Minibinder mutations against a toxin-antitoxin repressor

A leucine projecting from a helix, in a site otherwise rich in arginine and lysine, marked the modelled binding surface of the target, the cytotoxic translational repressor of a toxin-antitoxin stability system. The binder had 94 residues in three helices. Every structure and every effect on binding described here was computed rather than measured.

Target sequence: MKPITYSRTAIKSLRRMPTNISALIVSKIEQYASDPASLANKVTTKLKGREGIRLRVGDWRVIMDDGVILDVLEVGPRGSVYD

Starting binder: PSFEEIVDEAWIRLLREAFRENSGLIADALRLLDRYDDEIDALPGGPTEADYERNNREFQRELDRQFGPEYDRRAREAEREVERFERELRRALQ

Modelled complex:
Amino acid sequence: MKPITYSRTAIKSLRRMPTNISALIVSKIEQYASDPASLANKVTTKLKGREGIRLRVGDWRVIMDDGVILDVLEVGPRGSVYD
Amino acid sequence: PSFEEIVDEAWIRLLREAFRENSGLIADALRLLDRYDDEIDALPGGPTEADYERNNREFQRELDRQFGPEYDRRAREAEREVERFERELRRALQ
């Protein structure tokens, strides 16, 4: 599995939401890090105005930089992070 | 590293540990999530805003109905462990 880092912004967002939802989001991030092809249809790779990818998890979105390290930059509800 | 950075990294680790021991529970909840995500993907013409809202409401209702008590217990346990870690770290740094 590719190493994962979480920005302080992402961690603060995850801590503000219900913990059962945070656990599901973290599990999906780990799935992407292990097998990105399994989530290809949930990923947007061309983001307006920034580099990185956006992963859809239910009603939530995860912004990540998928390089040598998977860097989780932001987590938020649909419509609140880069579309 | 700052105190806040140490607590944040511990939070991620403790969250993962609280749910890792119940891998069957998290695996079942993930299958439920995947089903609702696949329903959105299957909508002809793509989802509307109302479709997203209904799908999320139904997912959360079903998550609570099927897994709520055990999930809530694990979530509370994780939060208590983070609070305990934070208190002990503050005490150690005095």
């Amino acid at each position: 599995m590719k190493p994962i880092t979480y920005s302080r912004t992402a961690i603060k967002s995850l801590r503000r939401m219900p913990t059962n939802i945070s656990a599901l989001i973290v599990s999906k991030i780990e799935q992407y890090a292990s097998d990105p092809a399994s989530l290809a249809n949930k990923v947007t790779t061309k983001l307006k105005g920034r580099e990185g990818i956006r992963l859809r998890v239910g009603d939530w979105r995860v912004i990540m930089d998928d390089g040598v390290i998977l860097d989780v930059l932001e987590v938020g509800p649909r419509g609140s992070v880069y579309d | 590293p700052s105190f806040e950075e140490i607590v944040d990294e511990a939070w991620i680790r403790l969250l993962r540990e609280a749910f890792r021991e119940n891998s069957g529970l998290i695996a079942d909840a993930l299958r439920l999530l995947d089903r609702y995500d696949d329903e959105i993907d299957a909508l002809p013409g793509g989802p509307t805003e109302a479709d997203y809202e209904r799908n999320n409401r139904e997912f959360q209702r079903e998550l609570d109905r099927q897994f709520g008590p055990e999930y809530d217990r694990r979530a509370r346990e994780a939060e208590r462990e983070v609070e305990r870690f934070e208190r002990e770290l503050r005490r150690a740094l005095q």

That leucine was the target's Leu24. Each trial mutated the parent sequence, meaning the best binder so far. In every contact below, a binder residue is described as touching a target residue.

Trial 1 combined Y52R and N56E in helix 3, where Tyr52 lay against target Arg78 and Asn56 hydrogen-bonded to Asp59. The variant was a poorer predicted binder. Arg52 sat near target Arg61 and Arg78, and Glu56 beside Asp59, so repulsion between like charges was plausible at either position.

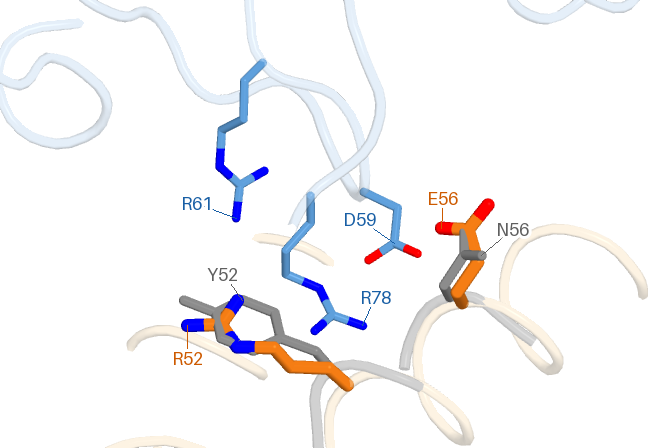
Y52R and N56E, with old side chains in gray, new ones in orange, and target Asp59, Arg61 and Arg78 in blue. The close-ups each come from a single predicted structure, whose polar contacts are dashed; the text counts only contacts that most of the models share.

Trial 2 paired L63V with D72Y, also in helix 3. Leu63 had grazed target Asn20, Ile21 and Leu24, and Asp72 had grazed Asn20. The pair scored below the parent sequence. Tyr72 settled against Asn20, but Val63 made no lasting contact, and binder Ile26 and Tyr71 both left Leu24. Looser packing there may have been the cost.

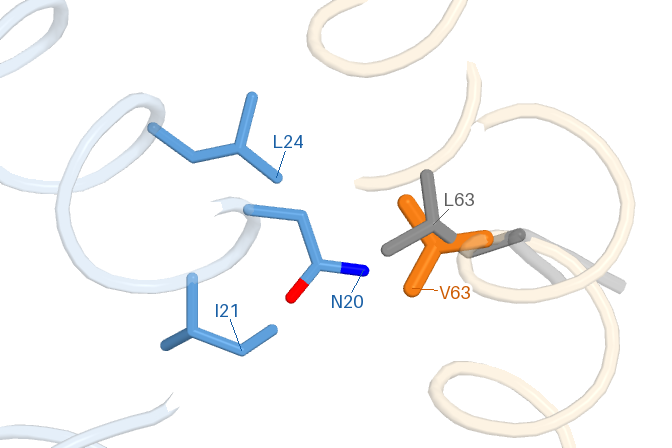
L63V with target Asn20, Ile21 and Leu24.

In trial 3, E4Y replaced a helix 1 glutamate that formed a salt bridge with target Arg8. Predicted binding was about the same, and the mutation was not kept. Tyr4 rested against Arg8, suggesting that this charge pair was replaceable.

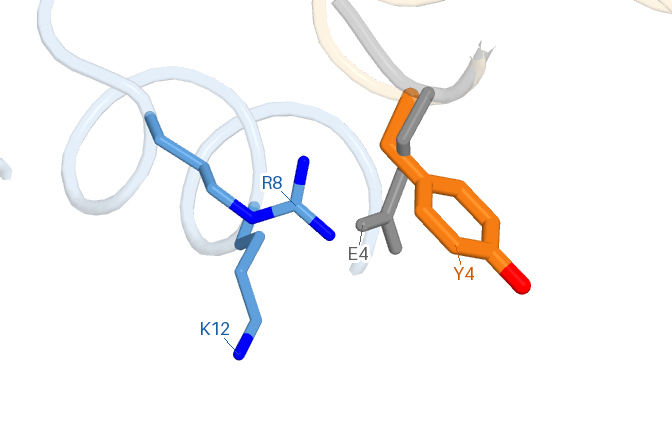
E4Y with target Arg8 and Lys12.

Trial 4 made E5Q and W11M in helix 1. Glu5 had paired with target Arg8, while Trp11 covered Leu14 and Arg15. The variant was expected to be a weaker binder. Gln5 lost steady contact and Met11 reached only Arg15, although binder Asp8 picked up a salt bridge to Arg8. Either loss could have contributed.

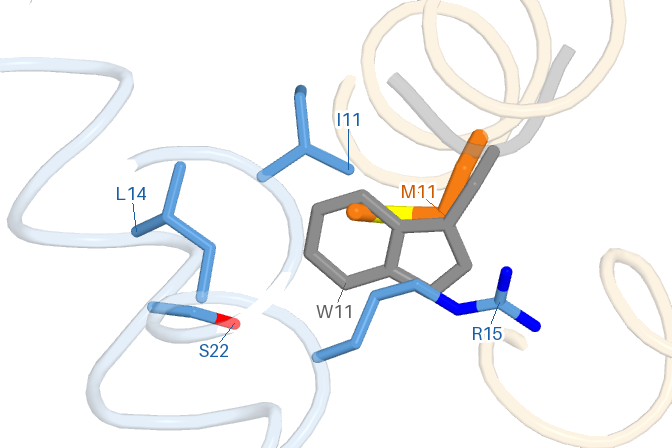
W11M beside target Ile11, Leu14, Arg15 and Ser22.

Trial 5 joined L30E and Y52Q. Leu30, in helix 2, had nestled against target Leu24, Ser27 and Lys28, and Tyr52 against Arg78. This design scored below the parent sequence. Glu30 kept Leu24 and hydrogen-bonded to Ser27 but left Lys28, while Gln52 stayed on Arg78. A carboxylate against a nonpolar side chain may have been costly, as may the missing ring.

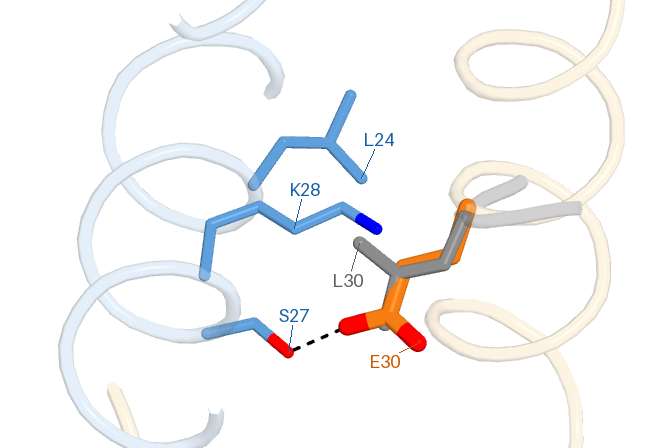
L30E with target Leu24, Ser27 and Lys28.

Trial 6 shortened the same leucine alone, with L30A. The result was a poorer predicted binder. Ala30 only brushed target Leu24 and Lys28, binder Ile26 lost Ala23 and Leu24, and binder Leu33 shifted from Lys28 to Val57 and Gly58. In this parent sequence, the leucine seemed to support its neighbors' packing as well as its own.

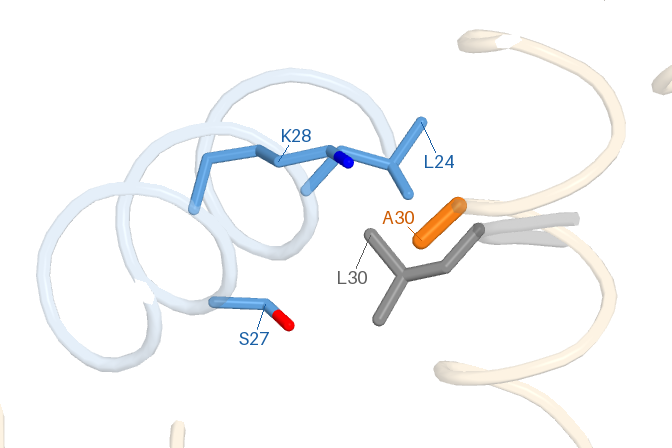
L30A with target Leu24, Ser27 and Lys28.

In trial 7, W11L changed only the tryptophan lying over target Leu14 and Arg15. It scored below the parent sequence, which was still the starting design. Like methionine, Leu11 held Arg15 but missed Leu14, and the salt bridge from binder Asp8 to Arg15 also disappeared. The broad indole ring probably spanned a surface that neither smaller side chain could cover.

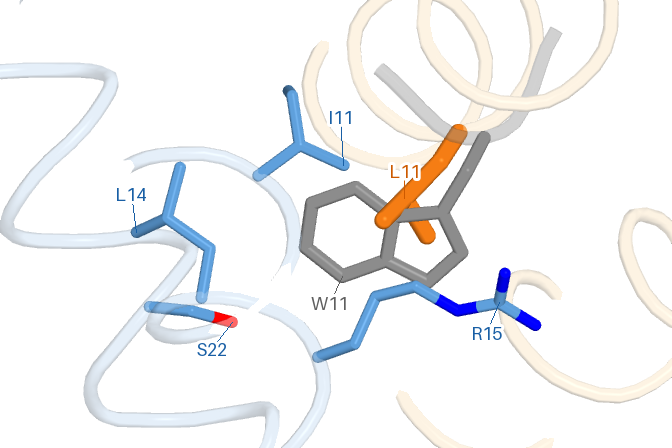
W11L beside target Ile11, Leu14, Arg15 and Ser22.

Trial 8 combined F19I and Y71F. Phe19, in helix 1, had touched target Ala23, and Tyr71, in helix 3, had touched Asn20 and Leu24. The variant was a better predicted binder and became the parent sequence. Ile19 reached both Ala23 and Val26, while Phe71 kept only Asn20. Binder Trp11 gained target Ile11, and binder Ala29 gained Leu24. A branched side chain may have fitted the nonpolar helix face better, but neither mutation was tested alone.

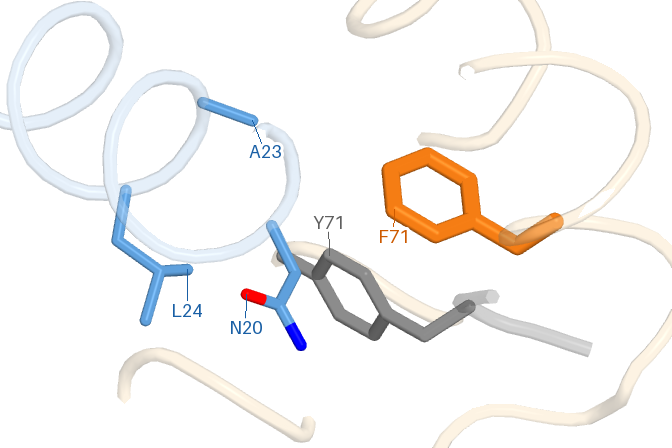
Y71F with target Asn20, Ala23 and Leu24.

Trial 9 introduced I12L in helix 1, where Ile12 met target Tyr6 and Ile11. It scored about level with the parent sequence and was set aside. Leu12 retained only Tyr6, a loss perhaps offset by a new salt bridge from binder Glu4 to target Lys12.

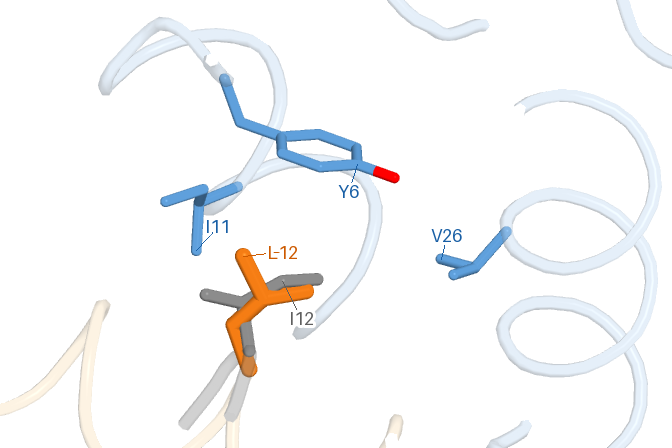
I12L with target Tyr6, Ile11 and Val26.

In trial 10, D37S removed a helix 2 charge that paired with target Lys42 and Arg56. Predicted binding hardly moved, so Asp37 stayed. Ser37 hydrogen-bonded to both residues, and binder Asp41 gained a salt bridge to Lys42, which together may have compensated.

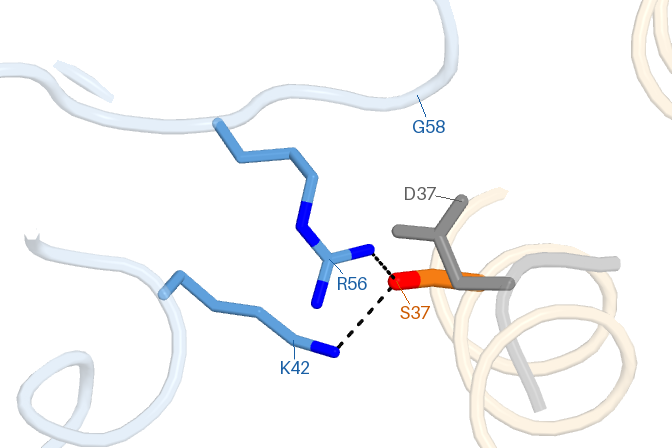
D37S near target Lys42, Arg56 and Gly58.

Trial 11 made A78L at a helix 3 position with no lasting target contact. The variant scored above the parent sequence, and the mutation was carried forward. Leu78 only skimmed target Thr19, while contacts elsewhere were both gained and lost. The contacts did not clearly explain the improvement.

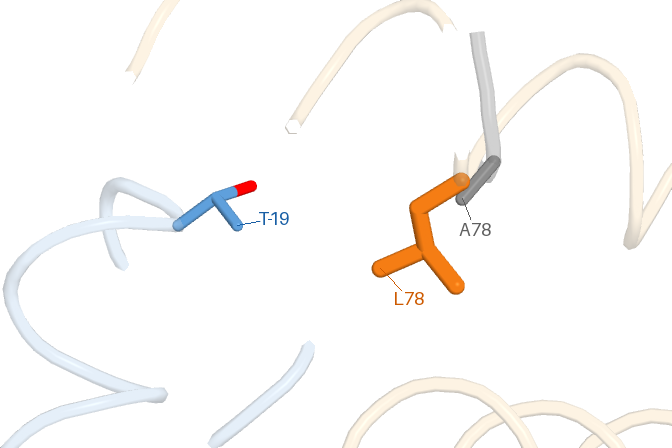
A78L with target Thr19.

Trial 12 paired A29V in helix 2 with F71T in helix 3. Ala29 had rested on target Leu24 and Phe71 on Asn20. The pair was a comparable predicted binder and was not adopted. Both new residues kept those partners, suggesting that position 71 did not need a ring, at least alongside Val29.

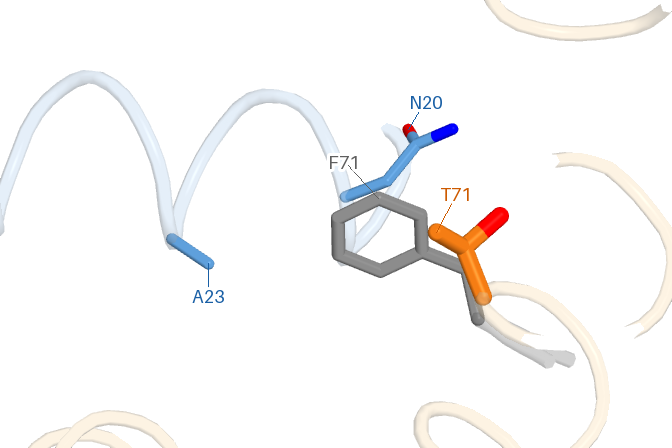
F71T with target Asn20 and Ala23.

Trial 13 brought together Y52H and E62D in helix 3. Tyr52 had lain against target Arg78, whereas Glu62 had no steady partner. Expected binding was essentially unchanged, and the parent sequence stood. His52 both contacted and hydrogen-bonded to Arg78, so another flat ring appeared able to serve there.

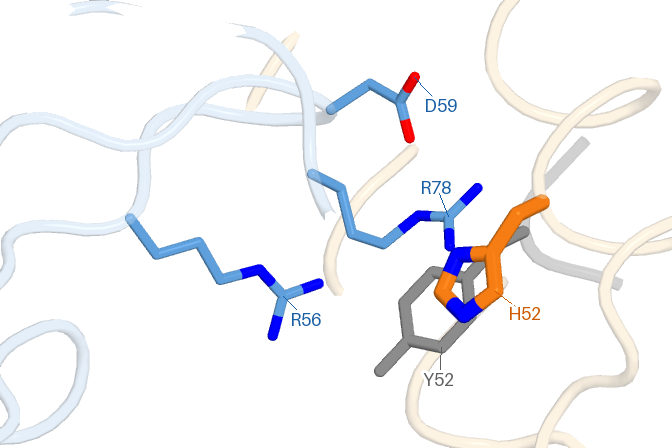
Y52H near target Arg56, Asp59 and Arg78.

Trial 14 repeated I12L in the parent sequence carrying Leu78, where Ile12 still touched target Tyr6 and Ile11. It again scored about the same and was left out. This time Leu12 kept both partners, consistent with a patch that accepted either isomer.

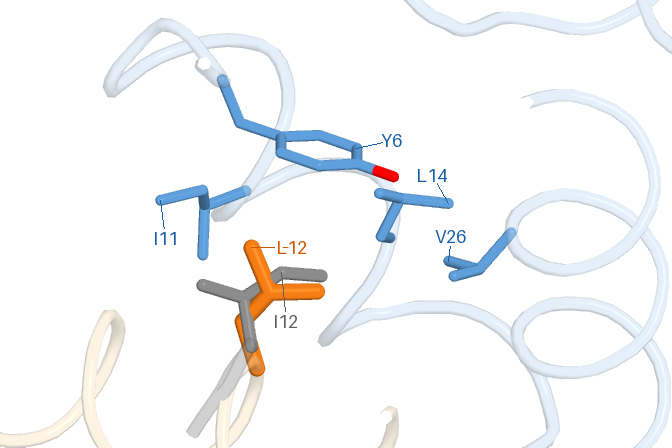
I12L with target Tyr6, Ile11, Leu14 and Val26.

In trial 15, D37W replaced the aspartate that paired with target Arg56 and hydrogen-bonded to the Gly58 backbone. The variant was a similar predicted binder and was not retained. Trp37 lay across Gly58 and Asp59, apparently trading polar bonds for surface coverage.

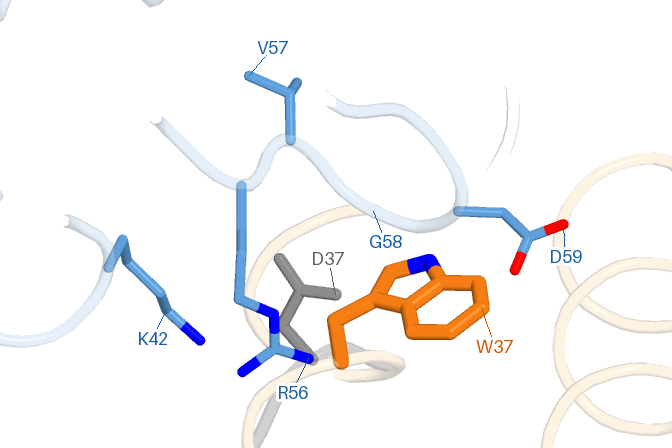
D37W near target Lys42, Arg56, Val57, Gly58 and Asp59.

Trial 16 made L33R in helix 2, where Leu33 had only glancing contact with target Lys28, Val57 and Gly58. It scored on a par with the parent sequence, which remained in place. Arg33 leaned on Val57, while binder Asp37 lost its salt bridge to Arg56 and binder Asp38 gained one to Lys42. These shifts may have cancelled out.

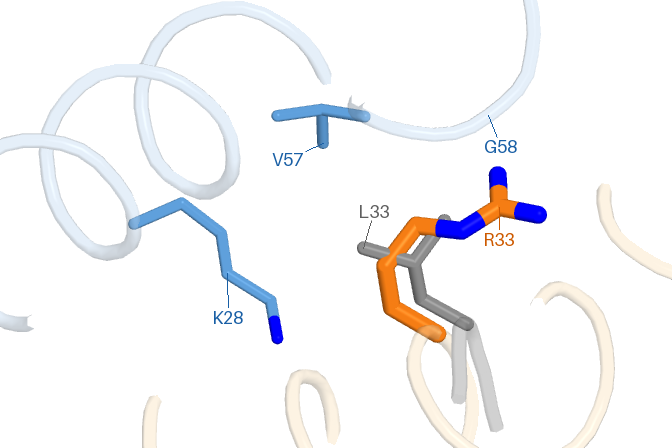
L33R with target Lys28, Val57 and Gly58.

In trial 17, D8Y altered a helix 1 aspartate that formed salt bridges with target Arg8 and Arg15 and touched Ile11. Predicted binding stayed much the same, and Asp8 was kept. Tyr8 lay against Arg8 and Ile11, so ring packing possibly made up for the lost charge pairs.

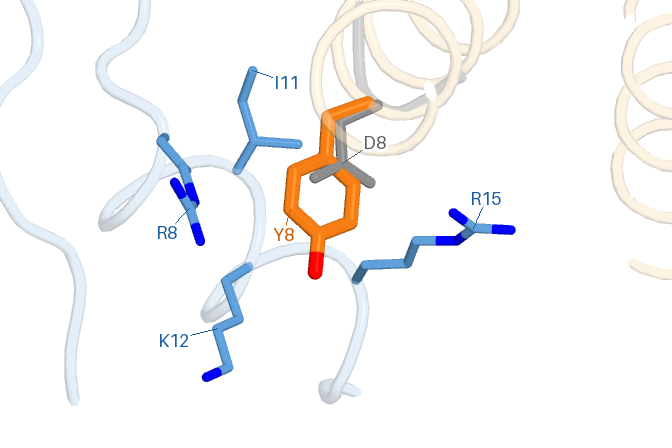
D8Y beside target Arg8, Ile11, Lys12 and Arg15.

Trial 18 applied L30A to the current parent sequence, in which Leu30 contacted target Leu24 and Lys28. Unlike in trial 6, the variant scored about level, and the parent sequence was retained. Ala30 again made only faint contact, but no neighbors lost packing this time. Binder Ile26 and Leu33 had already loosened from that target helix, so the leucine may have had less to support.

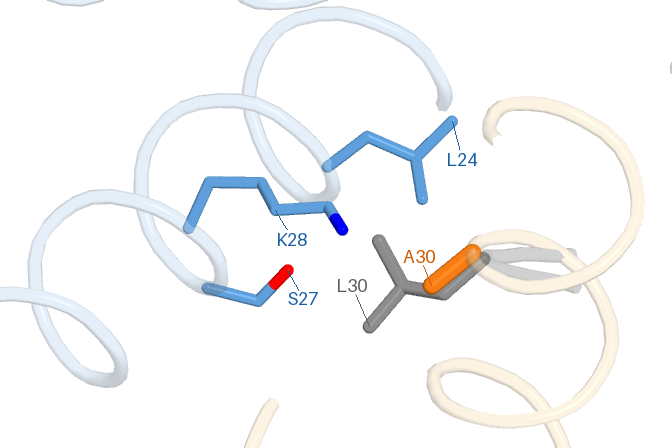
L30A with target Leu24, Ser27 and Lys28.

The best design overall came from trial 11 and carried F19I, Y71F and A78L. It was expected to be a far stronger binder than the start, and its interface was modelled with confidence.

Final binder: PSFEEIVDEAWIRLLREAIRENSGLIADALRLLDRYDDEIDALPGGPTEADYERNNREFQRELDRQFGPEFDRRARELEREVERFERELRRALQ

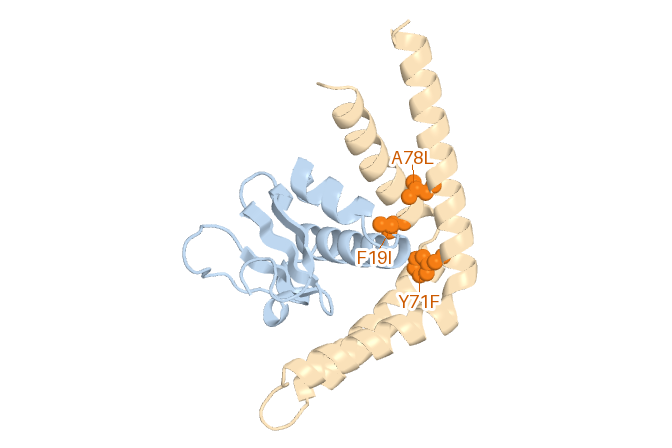
The final complex, with the target in pale blue, the binder in pale orange, and the side chains changed by F19I, Y71F and A78L as orange spheres.

The predictions favored nonpolar coverage of the target from Ile11 and Leu14 to Ala23, Leu24 and Val26. On the binder, that meant tryptophan at 11, isoleucine or leucine at 12, Ile19 together with Phe71, and leucine at 78, although its role was unclear. Leucine was the safer choice at 30, where its value depended on the surrounding sequence.

Around this core, the favored design paired binder Arg16 with target Glu30, and binder Asp34, Asp41 and Glu49 with the target's lysines and arginines, though none of those four was mutated. Binder positions 4, 8 and 37 each tolerated an uncharged replacement that kept contact. Near target Asp59 and Arg78, the models favored a ring at 52 and a neutral hydrogen-bonding residue at 56, on the evidence of paired mutations only. They argued against shrinking Trp11 and, less directly, against loosening the packing around target Leu24, placing a carboxylate on it, or putting like charges beside target Asp59 and Arg78.